The target is a terminal repeat-encoded protein from an unclassified member of the Caudoviricetes, and the binder is an antibody Fv.

Target sequence: MNLIFERDDWSVDHEIIIKFKDGNFDWIDPLVSVHEDDGKLVVENERGHTYDYMLDDIEKYRIRVYSSEDIYDVEG

Starting design: VH: QVQLVQSGAEVKKPGSSVKVSCKASGGTFSDMELSWVRQAPGQGLEWMGGIIIEFDVKNYAQKFQGRVTITADESTSTAYMELSSLRSEDTAVYYCARDTPYTRLALDIWGQGTMVTVSS VL: DIQMTQSPSTLSASVGDRVTITCRASRDISKRLAWYQQKPGKAPKLLIYLASSLQSGVPSRFSGSGSGTEFTLTISSLQPDDFATYYCQQFLGFGDSTFGGGTKVEIK

Folding the sequences together gives this model.
Amino acid sequence: MNLIFERDDWSVDHEIIIKFKDGNFDWIDPLVSVHEDDGKLVVENERGHTYDYMLDDIEKYRIRVYSSEDIYDVEG
Amino acid sequence: QVQLVQSGAEVKKPGSSVKVSCKASGGTFSDMELSWVRQAPGQGLEWMGGIIIEFDVKNYAQKFQGRVTITADESTSTAYMELSSLRSEDTAVYYCARDTPYTRLALDIWGQGTMVTVSS
Amino acid sequence: DIQMTQSPSTLSASVGDRVTITCRASRDISKRLAWYQQKPGKAPKLLIYLASSLQSGVPSRFSGSGSGTEFTLTISSLQPDDFATYYCQQFLGFGDSTFGGGTKVEIK
């Protein structure tokens, strides 16, 4: 397992957008965690839902923060 | 600094389509996320849809799903909104606006607006 | 689909008054709310983002507050330039956005 994102400031929300190689996309928020495990990208939202995506199907993804102070992206 | 310049006013007949352009200057077009917002005369603002240009990802308000198409041409730094099957109720000013970089939580730069009049 | 209820629809005030405008979301939107000012014949202008963050170049008499479902825009001392229509907008990220119905602030 390779941790990509883990929420540590619960006053700030995050989202992920995932673009697939076939042209489709998915969008998940509010994020709790994102990690890689066994060839998959594993995404968990605030409601405890877990989404598994095959890394081989992903063209790119981006994690954004909702904050008035600073904003950054994490991309794969 | 970023500017959004829209195409000129149009008069259309019911049942036709309109395609409004939004040319961006200043900044990197592929990094932009744009929304289209309309305002009928004397009425409030209504979000129609948006595009994440880098991802070529579009989404539309339910009210316009099936009638609106949003596209972008990176070679000309221009986004487009096309609304089909026009009705008199579609008479409005149509705006393109940039979502704030890195947040998608506000529209910080607006085009000047394009008046579209639908009349028989 | 999130409903944004903005009140009042019209507000009469004098220069120097403290003005408060309210938006209520039909469900929890956290702090994902922006406020705009619009004058006749002009595009909207962003005032506040993330419920309470002041956009660059906006006078400090404007402030925003709230989280969850209840949000306010406050003008601490109304100036002649502030007579306009104000809109809130929820922005749950890409693909879901709604404006409130607007509040027209008129001279008393």

The site lies mostly on strands, where hydrophobic and aromatic residues (Ile17, Phe25, Trp27, Tyr66) sit among acidic (Asp13, Glu15) and basic ones (Lys19, Lys60, Arg62, Arg64). Loop residues such as Asp29 and Ser67, and helical Glu69 and Tyr72, also contribute.

Binder residues are marked VH or VL and numbered sequentially along each chain; unmarked residues are the target's. All structures and binding effects here are computed rather than measured. Each round modifies the best design so far, called the parent sequence.

What happens with VH E33D and F55E plus VL S30R and L92R?

Result: The combination is predicted to be harmful and is dropped. VH Phe55 had rested against Ile17, Lys19 and Lys60 through Arg62, and glutamate may suit their nonpolar portions poorly despite the nearby positive charges. The variant has no reliable pose, so the cause is uncertain.

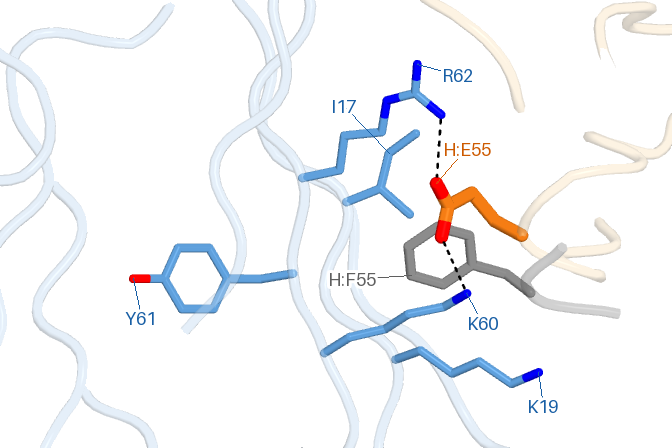
VH F55E beside Ile17, Lys19 and Lys60 through Arg62, with the old side chain gray, the new orange and target residues blue. Only one of the repeated predictions is pictured each time, with dashes for its possible hydrogen bonds; the text goes by what most predictions agree on, which may be fewer bonds.

How do VH K58A, T103S and R104P fare with VL S97N?

Result: They are predicted to be helpful and enter the parent sequence. In CDR-H3, VH Arg104 paired with Glu15 but lay close to Arg62 and Arg64. Proline touches Ile71 instead, plausibly relieving charge repulsion. The other replacements make little or no contact, while VH Val57 trades Ile17 for Lys19 and VH Asn59 gains Phe25.

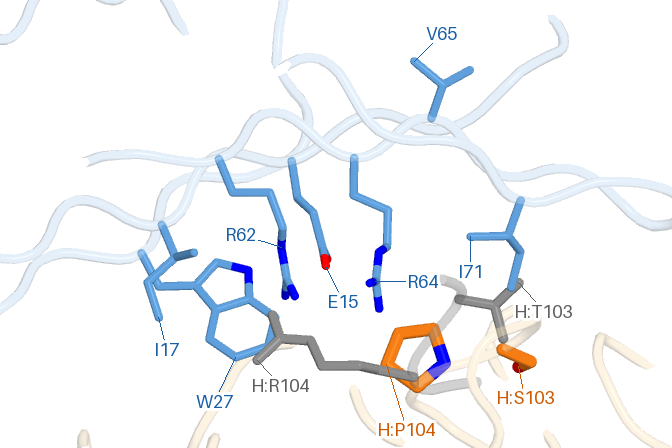
VH R104P and T103S with Glu15, Arg62, Arg64 and Ile71.

What about VH E33D with T100H?

Result: This pair is predicted to be helpful and is kept. The shorter acid in CDR-H1 retains the salt bridges to Arg62 and Arg64, and VH His100 makes no stable contact. The benefit may be indirect: VH Tyr102 gains a backbone-to-backbone hydrogen bond with Ser67, and VL Leu50 reaches Tyr66.

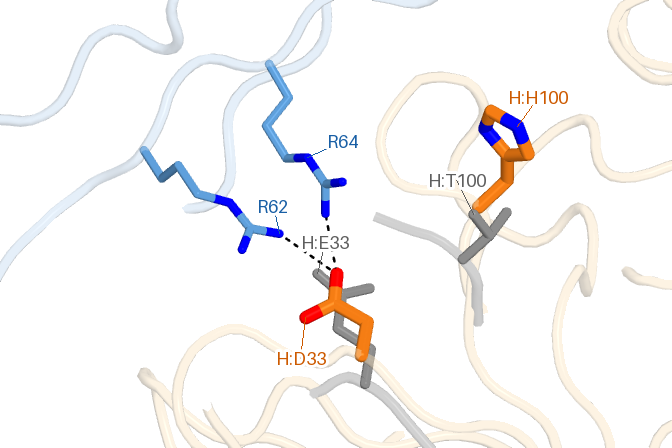
VH E33D and T100H with Arg62 and Arg64.

What if VH D33E, A58K and P104R restore the starting residues?

Result: The reversal is predicted to be harmful, so the parent sequence stands. VH Arg104 regains Glu15 and meets Trp27, whereas proline lay against Tyr66. The Ser67 backbone bond and some packing on Lys19 and Phe25 disappear, which may outweigh the added salt bridge.

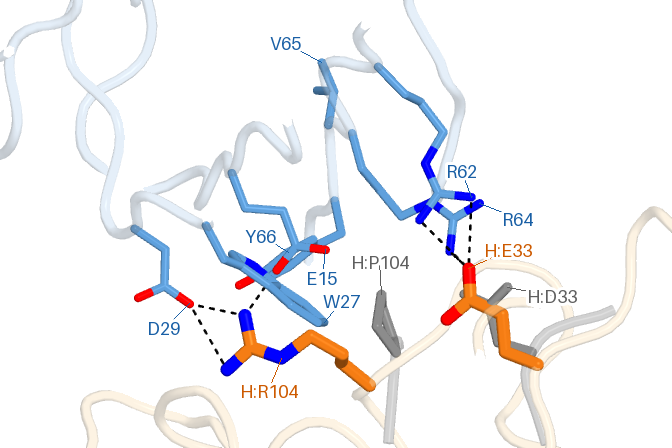
VH P104R and D33E with Glu15, Trp27, Arg62, Arg64 and Tyr66.

What comes of VH D33W and F55L with VL L92Y?

Result: This round is predicted to be harmful and is discarded. VH Trp33 lies against Ile17 and Arg64 but cannot form aspartate's salt bridges, a likely cost. VH Leu55 also covers less of the target here than phenylalanine did, and VL Tyr92 only grazes it.

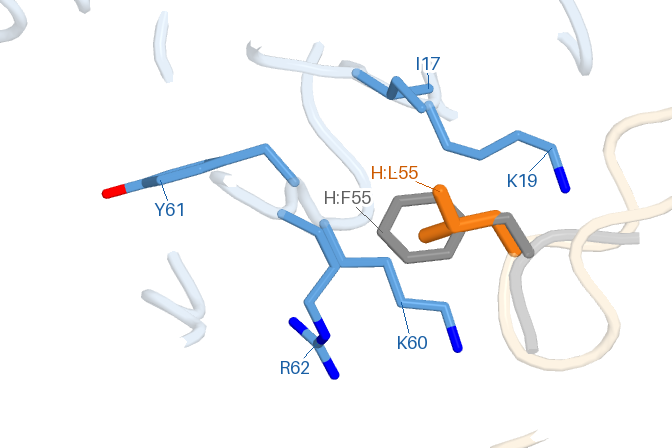
VH F55L with Ile17, Lys19 and Lys60 through Arg62.

How does the design respond to VH Y102S and P104Y with VL S53T?

Result: The set is predicted to be harmful and is left behind. VH Tyr104 still meets Tyr66, but the binder shifts, VH Ser102 lacks the Ser67 backbone bond, and VL Arg32 loses its hydrogen bond to Tyr66. Removing proline's constraint may reshape the loop.

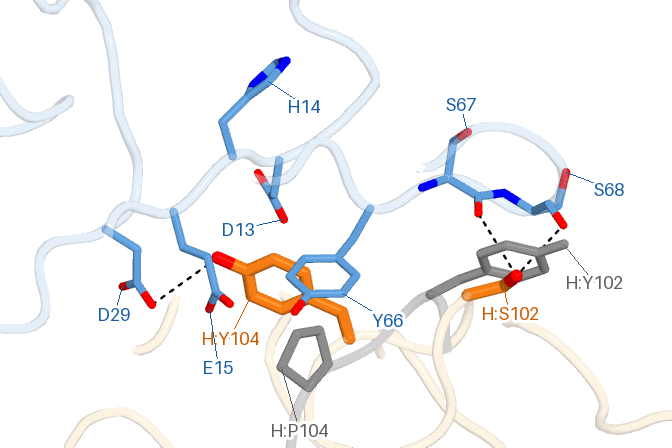
VH P104Y and Y102S near Tyr66 and Ser67, with the old binder overlaid on the new pose.

What does VH F55L do alongside VH D99E?

Result: Together they are predicted to be helpful, and both carry forward. VH Asp99 had no stable contact, whereas the longer glutamate reaches Arg64 for a salt bridge. Leucine now preserves phenylalanine's contacts. Elsewhere in CDR-H2, VH Ile52 meets Arg64, VH Glu54 pairs with Arg62, and the VH Asp56 backbone bonds to Lys19. Neither replacement can be credited alone.

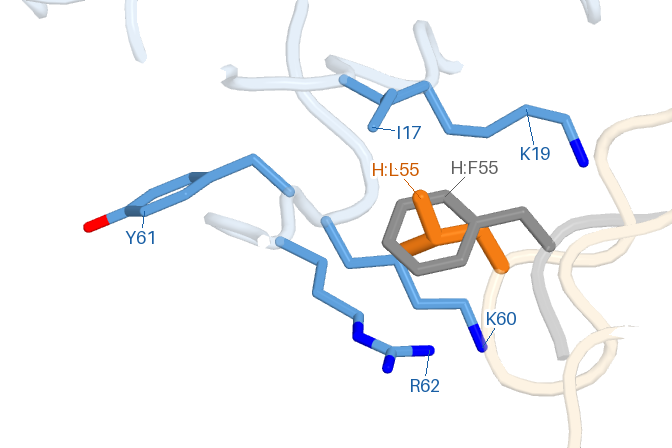
VH F55L among Ile17, Lys19, Lys60, Tyr61 and Arg62.

Where do VH I52V and Y102T with VL F94M lead?

Result: They are predicted to be helpful and are adopted. VH Thr102 keeps the Ser67 backbone bond, adds another hydrogen bond to that backbone and touches Val65. This may offset the looser contact of VH Val52 with Ile17 and Arg64. VL Met94 covers Phe25 and Trp27, as phenylalanine did.

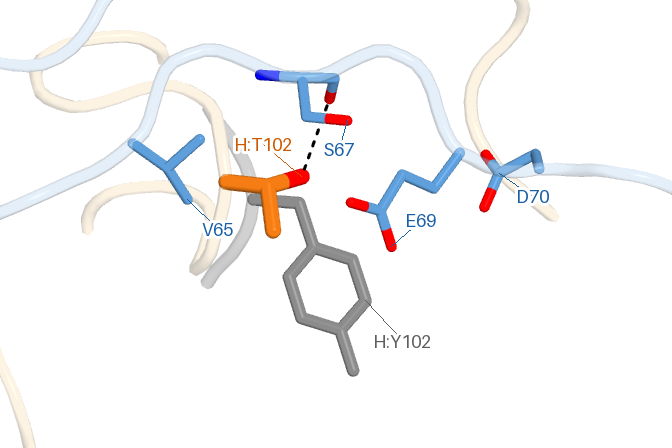
VH Y102T with Val65, Ser67 and Glu69.

What follows from VH D33L and VL L54P?

Result: The pair is predicted to be very harmful and is rejected. No dependable pose emerges. Leucine cannot replace aspartate's charge pairing with Arg62 and Arg64, though proline might also distort CDR-L2 from a position that had no stable contact.

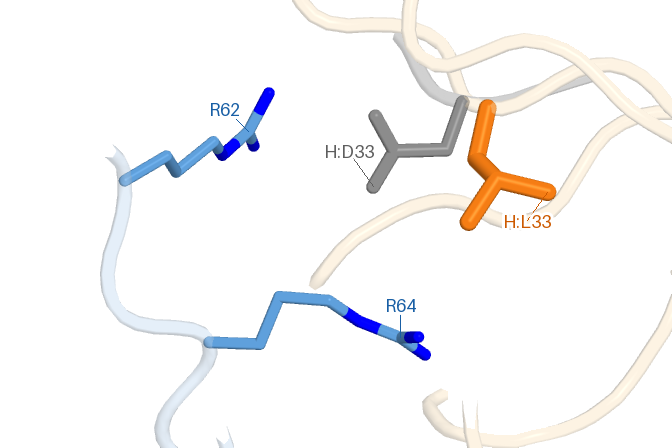
VH D33L with Arg62 and Arg64.

How about VH L55E with VL Y49R and L50Y?

Result: These replacements are predicted to be strongly harmful, and none is kept. The binder cannot be placed with confidence. Glutamate puts a charge where leucine covered Ile17, while the VL changes may disturb packing along Tyr66, Ser67 and Ser68.

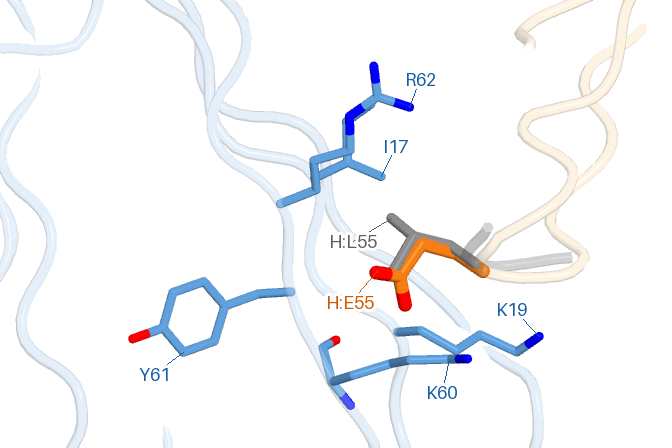
VH L55E overlaid on the earlier pose, near Ile17, Lys19 and Arg62.

What is the effect of VH E54G, N59R and S103F?

Result: The effect is predicted to be very harmful, leaving the parent sequence unchanged. Glycine keeps the backbone bond to Lys60 but gives up the Arg62 salt bridge. VH Arg59 still meets Trp27, and bulky VH Phe103 reaches Ile71. The binder moves and VH Thr102 loses its Ser67 hydrogen bonds, so several losses probably contribute.

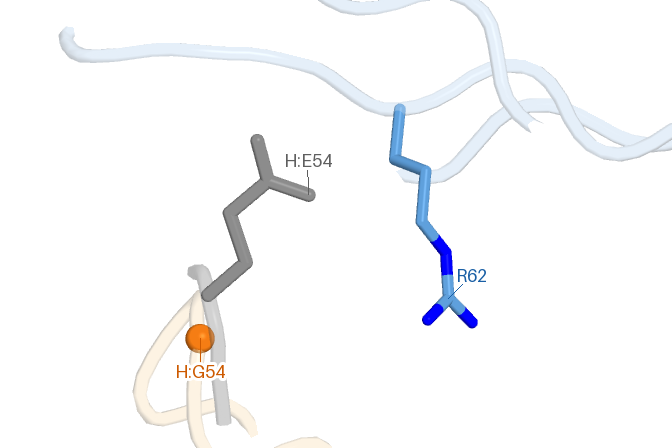
VH E54G with Arg62.

What if VH L55E comes with VL S53N and S56N instead?

Result: This too is predicted to be strongly harmful and is dropped. The model finds no convincing pose. Since the two VL serines had little or no target contact, suspicion falls on losing the hydrophobic VH Leu55.

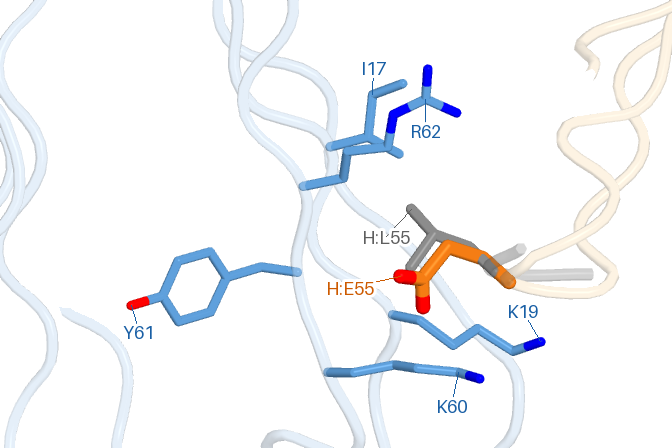
VH L55E placed on the earlier pose, with Ile17 and Lys60 through Arg62.

How do VH L55W and T102N perform?

Result: They are predicted to be very harmful and are set aside. With no trustworthy pose, explanations are tentative: tryptophan may be too large for leucine's place beside Ile17, and asparagine may not reproduce threonine's fit against Val65 and Ser67.

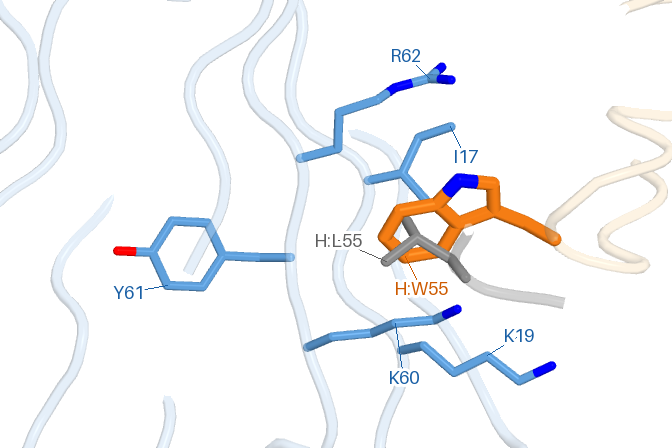
VH L55W with Ile17, Lys19 and Lys60 through Arg62.

What do VH M32L, T102Y and L105G bring?

Result: The trio is predicted to be helpful and joins the parent sequence. VH Tyr102 keeps the backbone-to-backbone bond with Ser67 and trades threonine's other contacts for packing against Tyr72. VH positions 32 and 105 have no stable contact before or after, so contacts alone do not explain the gain.

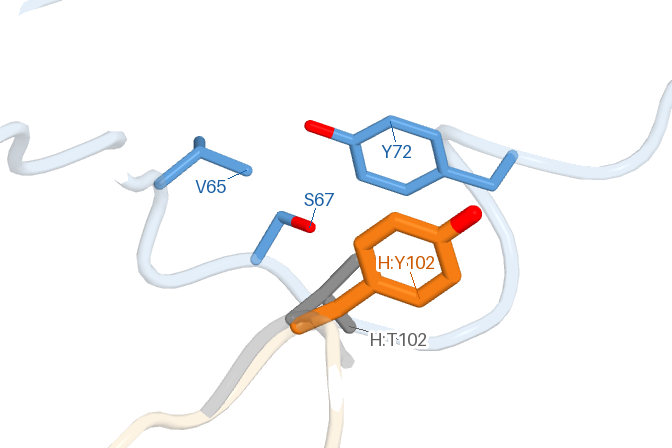
VH T102Y with Val65, Ser67 and Tyr72.

What happens when VH V57A accompanies VH P104T?

Result: The change is predicted to be severely harmful and is not retained. The modelled pose becomes unreliable. Alanine probably covers less of Ile17, Lys19 and Phe25 than valine did, and threonine lacks the rigid ring that lay against Arg64 and Tyr66.

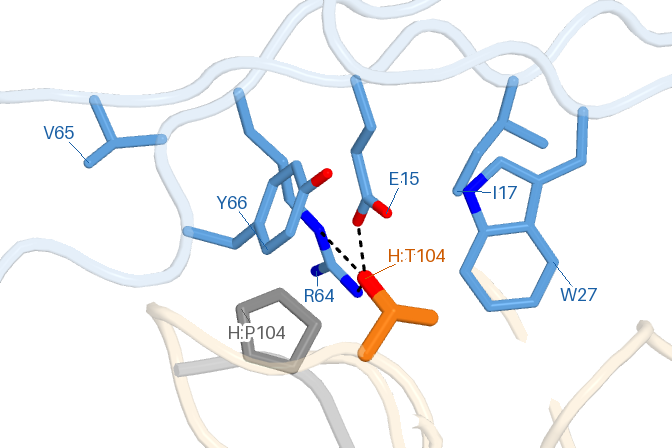
VH P104T with Glu15, Trp27, Arg64 and Tyr66.

How does VH S103H fare with VL R32Y?

Result: The pair is predicted to be very harmful and is discarded. In CDR-L1, VL Arg32 formed salt bridges with Asp13 and Asp29, and both hydrogen-bonded to and rested on Tyr66. Tyrosine keeps only the packing, a likely cost, while VH His103 merely brushes Tyr66. The pose also shifts, losing other contacts with Arg62 and Tyr66.

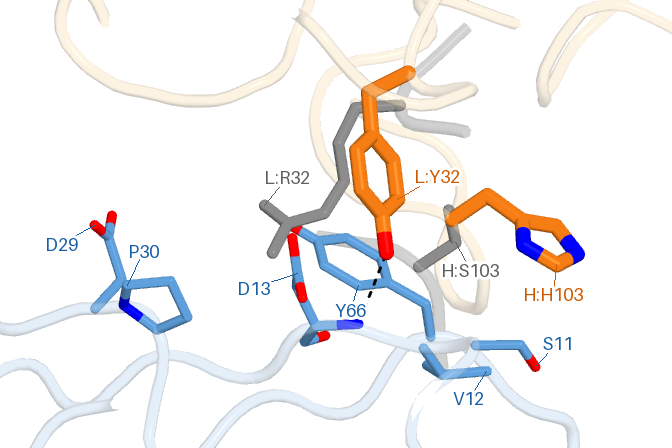
VL R32Y and VH S103H with Asp13, Asp29 and Tyr66.

What about VL R32N with Y49K?

Result: This round is predicted to be strongly harmful, and the parent sequence stays. Neutral VL Asn32 offers only a hydrogen bond to Asp13, again suggesting that arginine's charge and reach matter. In the framework, VL Lys49 also loses tyrosine's bond to the Glu69 backbone.

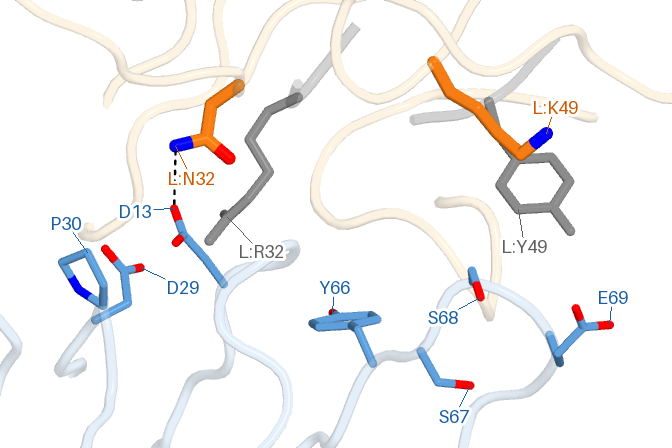
VL R32N and Y49K with Asp13, Asp29, Tyr66 and Glu69.

The best design comes from the VH M32L, T102Y and L105G round and is predicted to be far better than the start. Altogether it carries VH M32L, E33D, I52V, F55L, K58A, D99E, T100H, T103S, R104P and L105G, with VL F94M and S97N.

Final design: VH: QVQLVQSGAEVKKPGSSVKVSCKASGGTFSDLDLSWVRQAPGQGLEWMGGIVIELDVANYAQKFQGRVTITADESTSTAYMELSSLRSEDTAVYYCAREHPYSPGALDIWGQGTMVTVSS VL: DIQMTQSPSTLSASVGDRVTITCRASRDISKRLAWYQQKPGKAPKLLIYLASSLQSGVPSRFSGSGSGTEFTLTISSLQPDDFATYYCQQFLGMGDNTFGGGTKVEIK

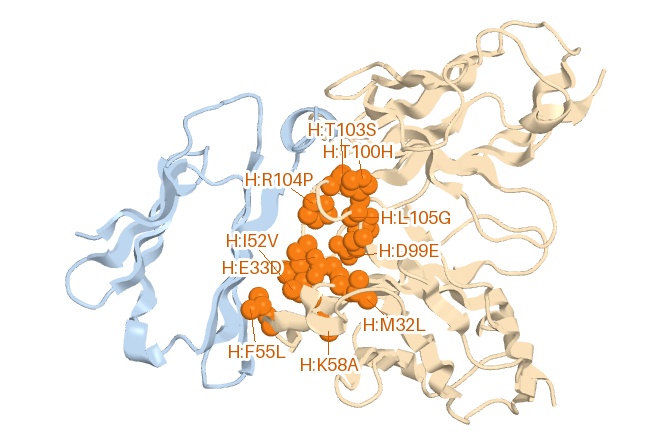
The whole final complex, with the target pale blue, the binder pale orange and side chains that differ from the start as orange spheres.

Because replacements came in groups, each position's preference is an inference. The predictions favor acids facing Arg62 and Arg64 (VH Asp33, Glu54 and Glu99), and VL Arg32 facing Asp13 and Asp29. They favor moderately sized hydrophobic side chains over Ile17 and Phe25 (VH Leu55 and Val57), with VL Met94 and VH Asn59 against Trp27. Around Tyr66 they favor nonpolar packing by VH Pro104, VL Leu50 and VL Phe91. Nearby, tyrosine or threonine at VH 102 holds the backbone bond with Ser67, and VL Tyr49 bonds to the Glu69 backbone.

The predictions disfavor designs that remove the charge at VH 33, VH 54 or VL 32, put glutamate or tryptophan at VH 55, shrink VH Val57, or replace VH Pro104.